# Mutating a minibinder against a carrier domain-containing protein

The target was a carrier domain-containing protein.

Target sequence: MNISQEVLRVVDEVLSLNGRSATFTRDTPLLGAIPELDSMAVVTLITTLEEQFGLVVDDDDIDGSTFATVGSLTDFVSSKLAT

Starting binder sequence: MSEYERALARLFRRFFEEYYDELEPYREERQYFEYALRNGEADDEAFRSLLRILRRLRRELRARRRRRRRRR

Co-folded model of the target and the binder:
Amino acid sequence: MNISQEVLRVVDEVLSLNGRSATFTRDTPLLGAIPELDSMAVVTLITTLEEQFGLVVDDDDIDGSTFATVGSLTDFVSSKLAT
Amino acid sequence: MSEYERALARLFRRFFEEYYDELEPYREERQYFEYALRNGEADDEAFRSLLRILRRLRRELRARRRRRRRRR
């Protein structure tokens, strides 16, 4: 499983980017940079990641940097999978 | 406050304004967040508190939409 590719697929799907995620890198900013990523989209993204990766994300697991970039989100998912 | 945290705060403020009536049960949490942002005290704890509110609210709004669709 390529975690980075799966995370990008989820982001593309939740935000309806229609394949725009193909140009994203780890440094691509997310929250604040992508207009489709609003308050409810953040929540939907968390829920979808839980479902797709079989994760349980507690509210205390997430901090202000989690959604800063593609890389920070990917690293968060990888961290949850490694436990 | 980082640019990421400012972006999140702007989105949350817009969300709180749009769903003001639905957020009434969370009024104390909303007021706490607004105070923290105004005074430059927003941090990871404030962010986590907002996520808790949003996740609970999303569940409640989805439940309300189901009841509304089933009403006659």

All structures and binding outcomes described here were computed rather than measured.

## 1. Glu22→Asp

With Glu22→Asp in the binder's first helix, predicted engagement of the target remained about the same. The mutation shortened the side chain but kept its charge, and neither version could be placed reliably on the target. The starting design was retained.

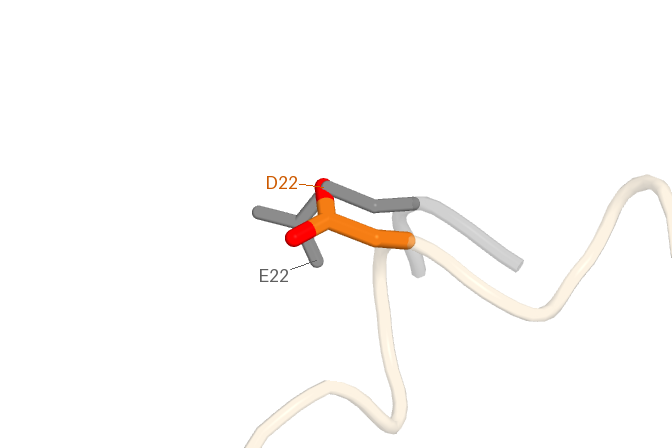
Binder Glu22→Asp, with the old side chain gray and the new one orange; target residues, blue in close-ups, are too distant to appear here. Only one of the repeated predictions is pictured each time, with dashes for its possible hydrogen bonds; the text counts only contacts that most of the models share.

## 2. Phe15→Leu, Phe47→Glu and Arg58→Phe

Carrying Phe15→Leu in helix 1 and Phe47→Glu and Arg58→Phe in helix 3, the binder was predicted to bind less readily than the starting design. Neither had a dependable binding mode, so contacts could not explain the decline. The mutant was discarded.

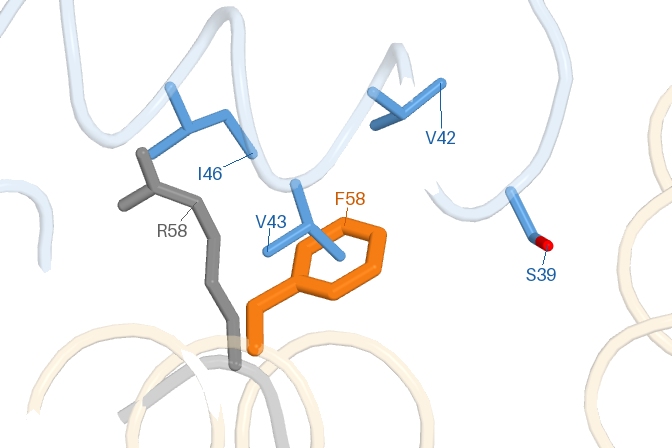
Binder Arg58→Phe, with target Ser39, Val42, Val43 and Ile46.

## 3. Ala7→Tyr and Leu57→Asn

With Ala7→Tyr and Leu57→Asn in place, the binder was expected to bind far better, and a defined complex emerged. Tyr7, in binder helix 1, lay against target Gly64 and hydrogen-bonded to its backbone, which glycine leaves unusually accessible. Binder Asn57, in helix 3, made no consistent contact. Tyrosine was thus the likelier contributor, although the mutations were not tested separately. This mutant became the best design so far.

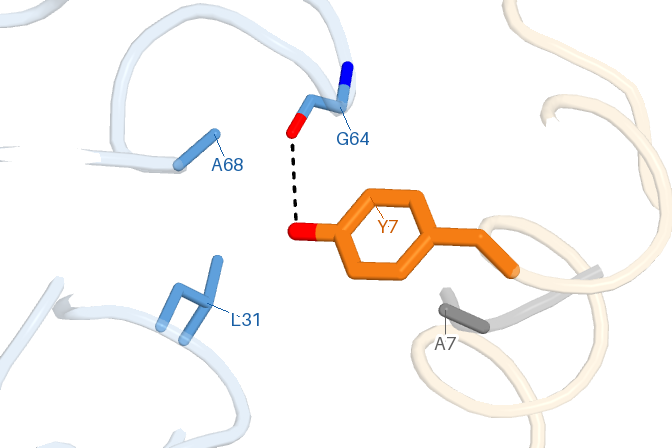
Binder Ala7→Tyr, with target Leu31, Gly64 and Ala68.

## 4. Phe47→Tyr and Arg58→Phe

For Phe47→Tyr with Arg58→Phe, predicted affinity was severely compromised. Binder Phe47 had rested on target Asp63 and Gly64, and binder Arg58 on target Met40 and Val43. With a hydroxyl added at one site and a charge removed at the other, no reliable complex remained. Either change could have been responsible, and neither was kept.

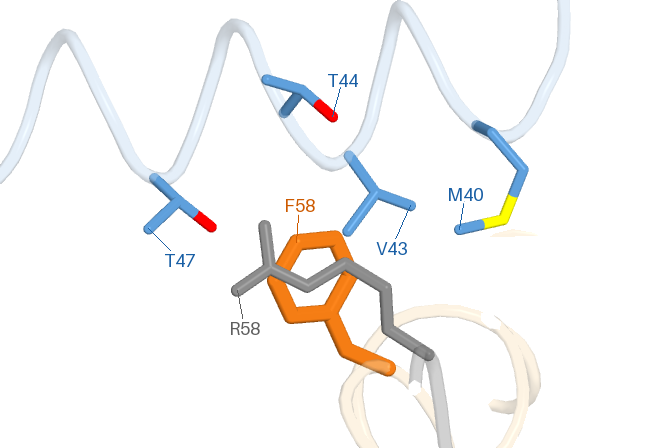
Binder Arg58→Phe, with target Met40, Val43, Thr44 and Thr47.

## 5. Phe15→Leu and Leu54→Ile

Modelled engagement by the mutant combining Phe15→Leu and Leu54→Ile fell sharply. Binder Phe15 had covered target Leu31, Asp38, Ser39 and Val42, while Leu54 in binder helix 3 had touched target Met40. Both replacements were hydrophobic, yet the binding mode became uncertain, suggesting that size or shape mattered at one or both sites. The pair was dropped.

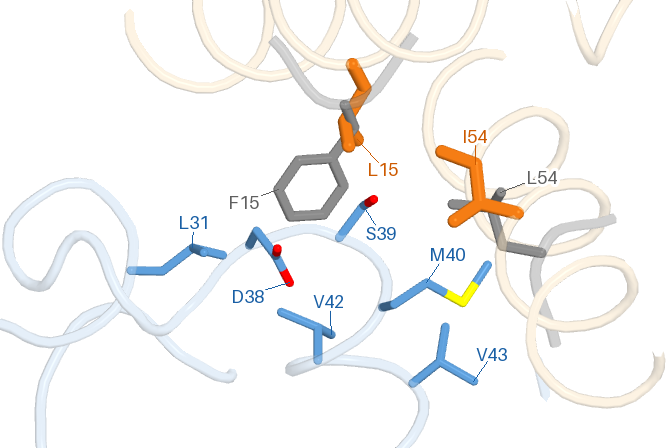
Binder Phe15→Leu and Leu54→Ile, with target Leu31, Asp38, Ser39, Met40, Val42 and Val43.

## 6. Leu8→Lys and Glu18→Met

Given Leu8→Lys and Glu18→Met in helix 1, the binder was predicted to bind much less readily. Its Leu8 had only grazed target Gly64, but its Glu18 had hydrogen-bonded to the backbone and side chain of target Ser39, despite the nearby negative charge of target Asp38. Methionine could not replace those bonds, although the new lysine may also have done harm. The mutant lacked a convincing placement and was rejected.

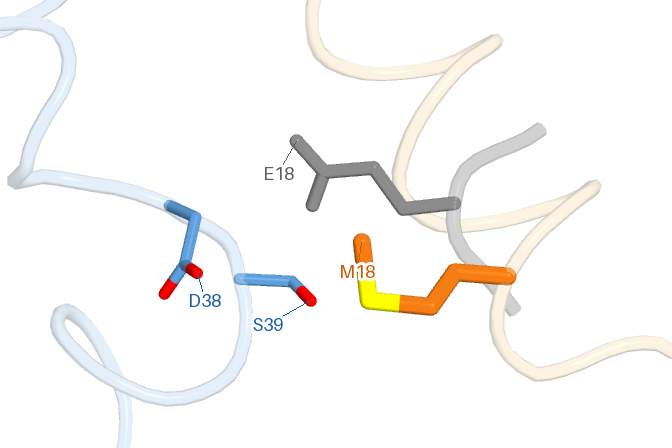
Binder Glu18→Met, with target Asp38 and Ser39.

## 7. Arg58→Phe

With Arg58→Phe alone, the binder was expected to bind worse. The ring met target Met40 and Val43, as arginine had. Elsewhere, binder Arg14 gained contact with target Asp38, but binder Arg52 lost its salt bridge to target Asp60. That loss may have outweighed any hydrophobic benefit in this background, and the best design so far stood.

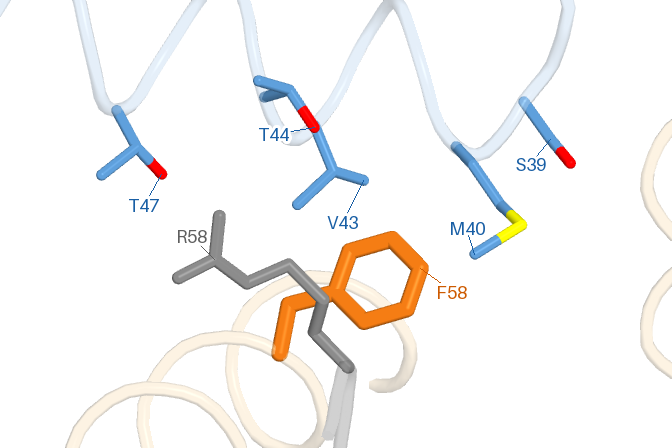
Binder Arg58→Phe, with target Ser39, Met40, Val43, Thr44 and Thr47.

## 8. Phe15→Tyr and Arg52→Ile

For Phe15→Tyr with Arg52→Ile, computed affinity was greatly reduced. Tyrosine added a hydroxyl to a ring that had contacted the nonpolar target residues Leu31 and Val42. Isoleucine, in binder helix 3, could not form arginine's salt bridges to target Asp59 and Asp60. Either might explain why no defined complex survived, and both were discarded.

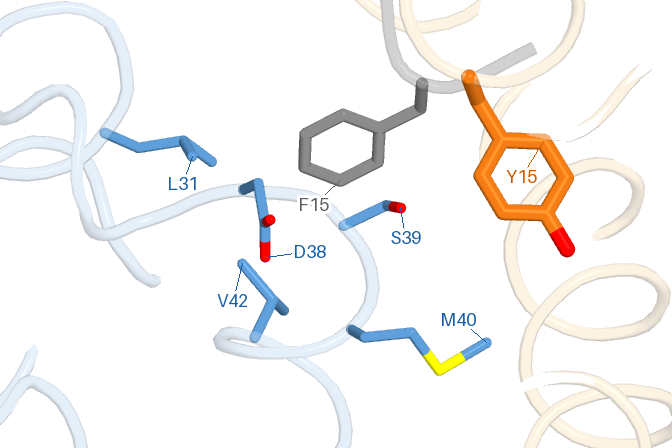
Binder Phe15→Tyr, with target Leu31, Asp38, Ser39, Met40 and Val42.

## 9. Tyr4→Phe

After Tyr4→Phe in binder helix 1, predicted engagement waned. Tyrosine had contacted target Gly64 and Ser65 and hydrogen-bonded to the Gly64 backbone, whereas phenylalanine kept only the Ser65 contact. Binder Tyr7 also shifted its packing and hydrogen bond from target Gly64 to Leu31. The missing hydroxyl had probably helped position this end of the helix, and tyrosine was retained.

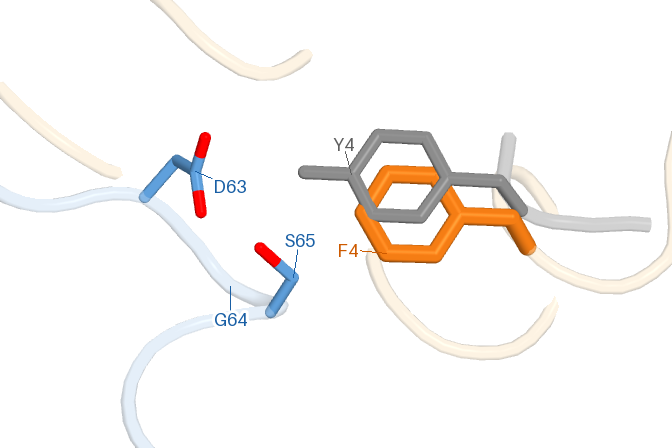
Binder Tyr4→Phe, with target Asp63, Gly64 and Ser65.

## 10. Leu11→Ala

Carrying Leu11→Ala in helix 1, the binder was predicted to bind more readily. Alanine touched target Leu31, just as leucine had. Binder Tyr4 and Arg14 gained hydrogen bonds to the target backbone at Ser65 and Pro35, respectively, and binder Tyr7 reached target Ala68. The smaller side chain may have let the helix settle closer. This mutant became the best design so far.

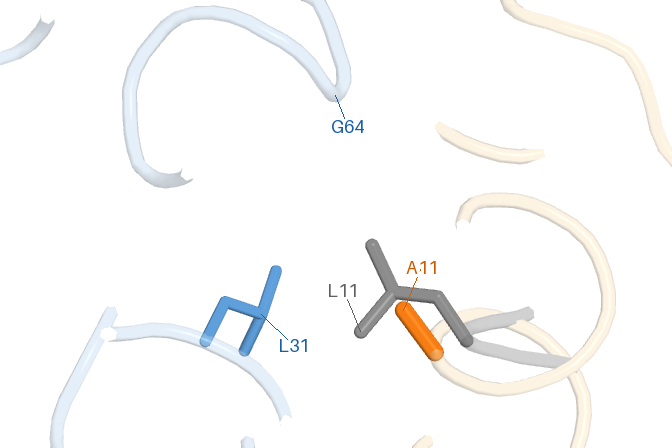
Binder Leu11→Ala, with target Leu31 and Gly64.

## 11. Tyr4→Phe

With Tyr4→Phe introduced into the Ala11 background, the binder was expected to bind far worse. The ring touched target Gly64, Ser65 and now Ala68, but the hydrogen bonds to the Gly64 and Ser65 backbone disappeared. Binder Tyr7 also lost its hold on target Gly64 and Ala68. New contacts from binder Tyr19 to target Ser39 and from binder Phe47 to target Leu31 apparently could not compensate. Tyrosine again stayed.

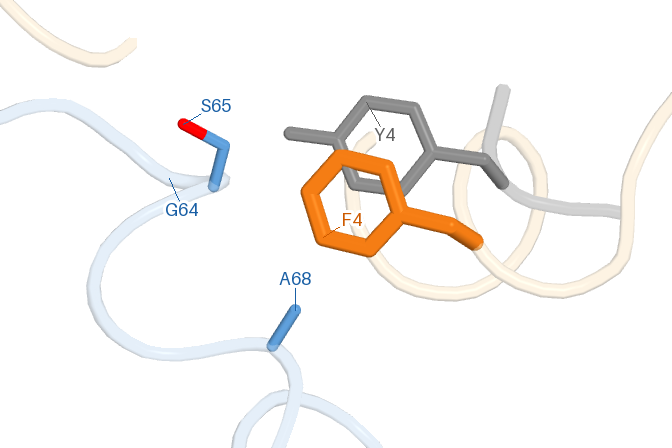
Binder Tyr4→Phe, with target Gly64, Ser65 and Ala68.

## 12. Arg10→Asp, Leu54→Val and Arg58→Phe

For Arg10→Asp, Leu54→Val and Arg58→Phe together, predicted affinity improved. Binder position 10, in helix 1, made no lasting contact before or after. Binder Val54 touched target Ser39, Met40 and Val43, where leucine had reached only Met40, and binder Phe58 added target Thr47 to its contacts with Met40 and Val43.

Elsewhere, binder Phe47 gained target Leu31, and binder Arg62 formed a salt bridge with target Glu51. Binder Arg14 lost hydrogen bonds to the target backbone at Pro35 and Leu37, and binder Arg55 left target Ile46. Since Arg58→Phe alone had been unfavorable, the smaller valine one turn away may have helped the ring fit, but no mutant isolated that effect. All three mutations were carried forward.

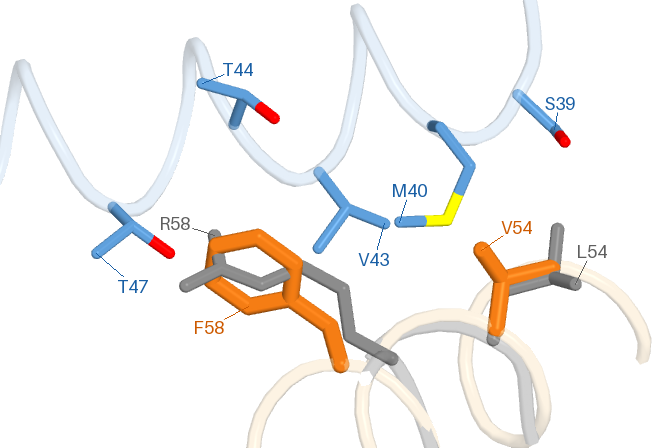
Binder Arg58→Phe and Leu54→Val, with target Ser39, Met40, Val43, Thr44 and Thr47.

## 13. Phe47→Tyr

Modelled engagement by the Phe47→Tyr mutant dropped steeply. Binder Phe47 had nestled against target Leu31, Asp63 and Gly64, and adding a hydroxyl left no trustworthy placement. The site probably lacked either room or a hydrogen-bonding partner for that group. Phenylalanine was kept.

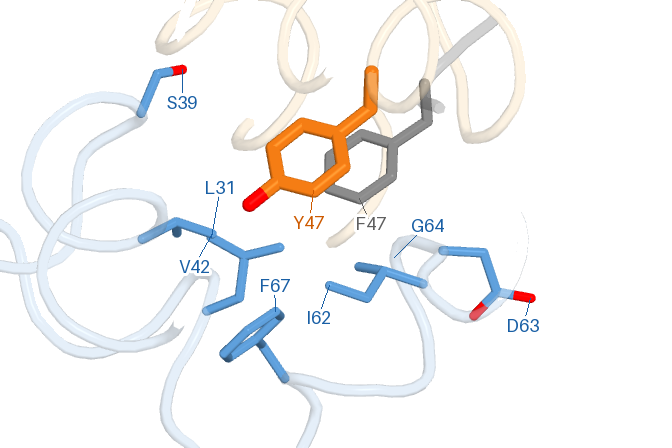
Binder Phe47→Tyr, with target residues including Leu31, Ile62, Asp63, Gly64 and Phe67.

## 14. Met1→Ser and Glu17→Ala

Bearing Met1→Ser at its amino terminus and Glu17→Ala in helix 1, the binder was predicted to bind far less readily. Neither original residue had consistently touched the target, so contacts did not explain the loss of a defined complex. The pair was rejected.

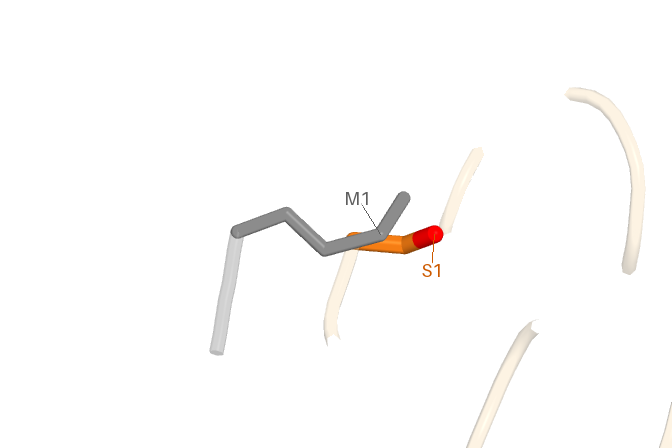
Binder Met1→Ser, with no target residue near enough to be drawn.

## 15. Glu3→Leu and Glu34→Asp

With Glu3→Leu in helix 1 and Glu34→Asp in helix 2, the binder was expected to bind much worse. Neither position held a stable contact in either design. However, binder Tyr4 and Tyr7 lost their hydrogen bonds to target Gly64, and Tyr7 left target Leu31. These indirect losses apparently outweighed a new salt bridge from binder Arg48 to target Asp63 and renewed contact between binder Arg55 and target Ile46. The best design so far was unchanged.

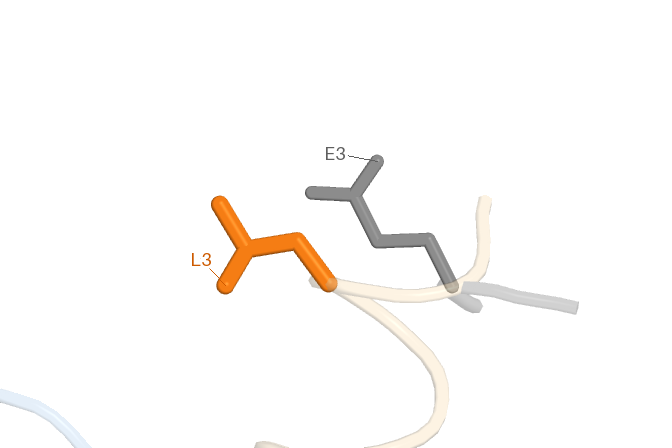
Binder Glu3→Leu, with no target residue near enough to be drawn.

## 16. Phe15→Met, Glu18→Asp and Phe47→Leu

For Phe15→Met, Glu18→Asp and Phe47→Leu combined, computed affinity was heavily compromised. The mutations removed both phenylalanine rings from around target Leu31 and shortened the acidic side chain that had reached target Ser39. Any of these could have left the binding mode unresolved, and none was kept.

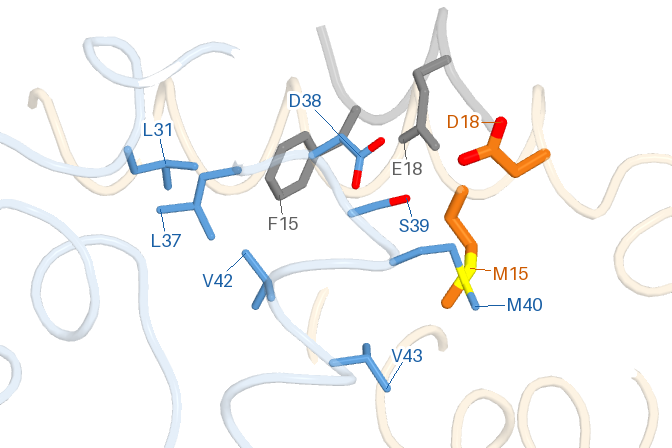
Binder Phe15→Met and Glu18→Asp, with target residues including Leu31, Asp38, Ser39 and Val42.

## The resulting design

Mutant 12 was the best overall and was predicted to bind far better than the starting design. It carried Ala7→Tyr, Arg10→Asp, Leu11→Ala, Leu54→Val, Leu57→Asn and Arg58→Phe.

Final binder sequence: MSEYERYLADAFRRFFEEYYDELEPYREERQYFEYALRNGEADDEAFRSLLRIVRRNFRELRARRRRRRRRR

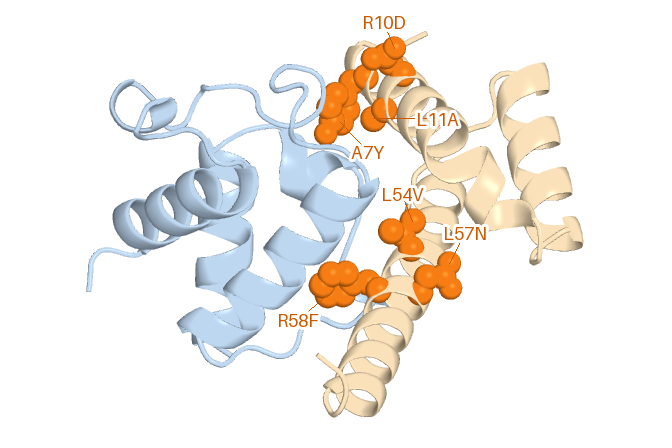
The final complex, with the target pale blue, the binder pale orange and the side chains that differ from the start as orange spheres.

## What the target wanted from a binder

The predictions favored tyrosines at binder positions 4 and 7, hydrogen-bonding to the target backbone around Gly64. Around target Leu31, they favored a small binder residue at 11 and phenylalanines at 15 and 47, with binder Glu18 securing nearby target Ser39. Positions 15 and 18, however, were only ever mutated alongside others.

In the preferred model, the binder's hydrophobic Leu51, Val54 and Phe58 covered the target helix bearing Met40, Val42 and Val43, although Phe58 was favored only in combination. Binder Arg52, Arg55 and Arg62 supplied positive charge to target Asp59, Asp60, Glu50 and Glu51.

The predictions argued most directly against removing the hydroxyl at binder position 4 or adding one at 47. They also cautioned against assuming that residues outside the interface could be changed freely.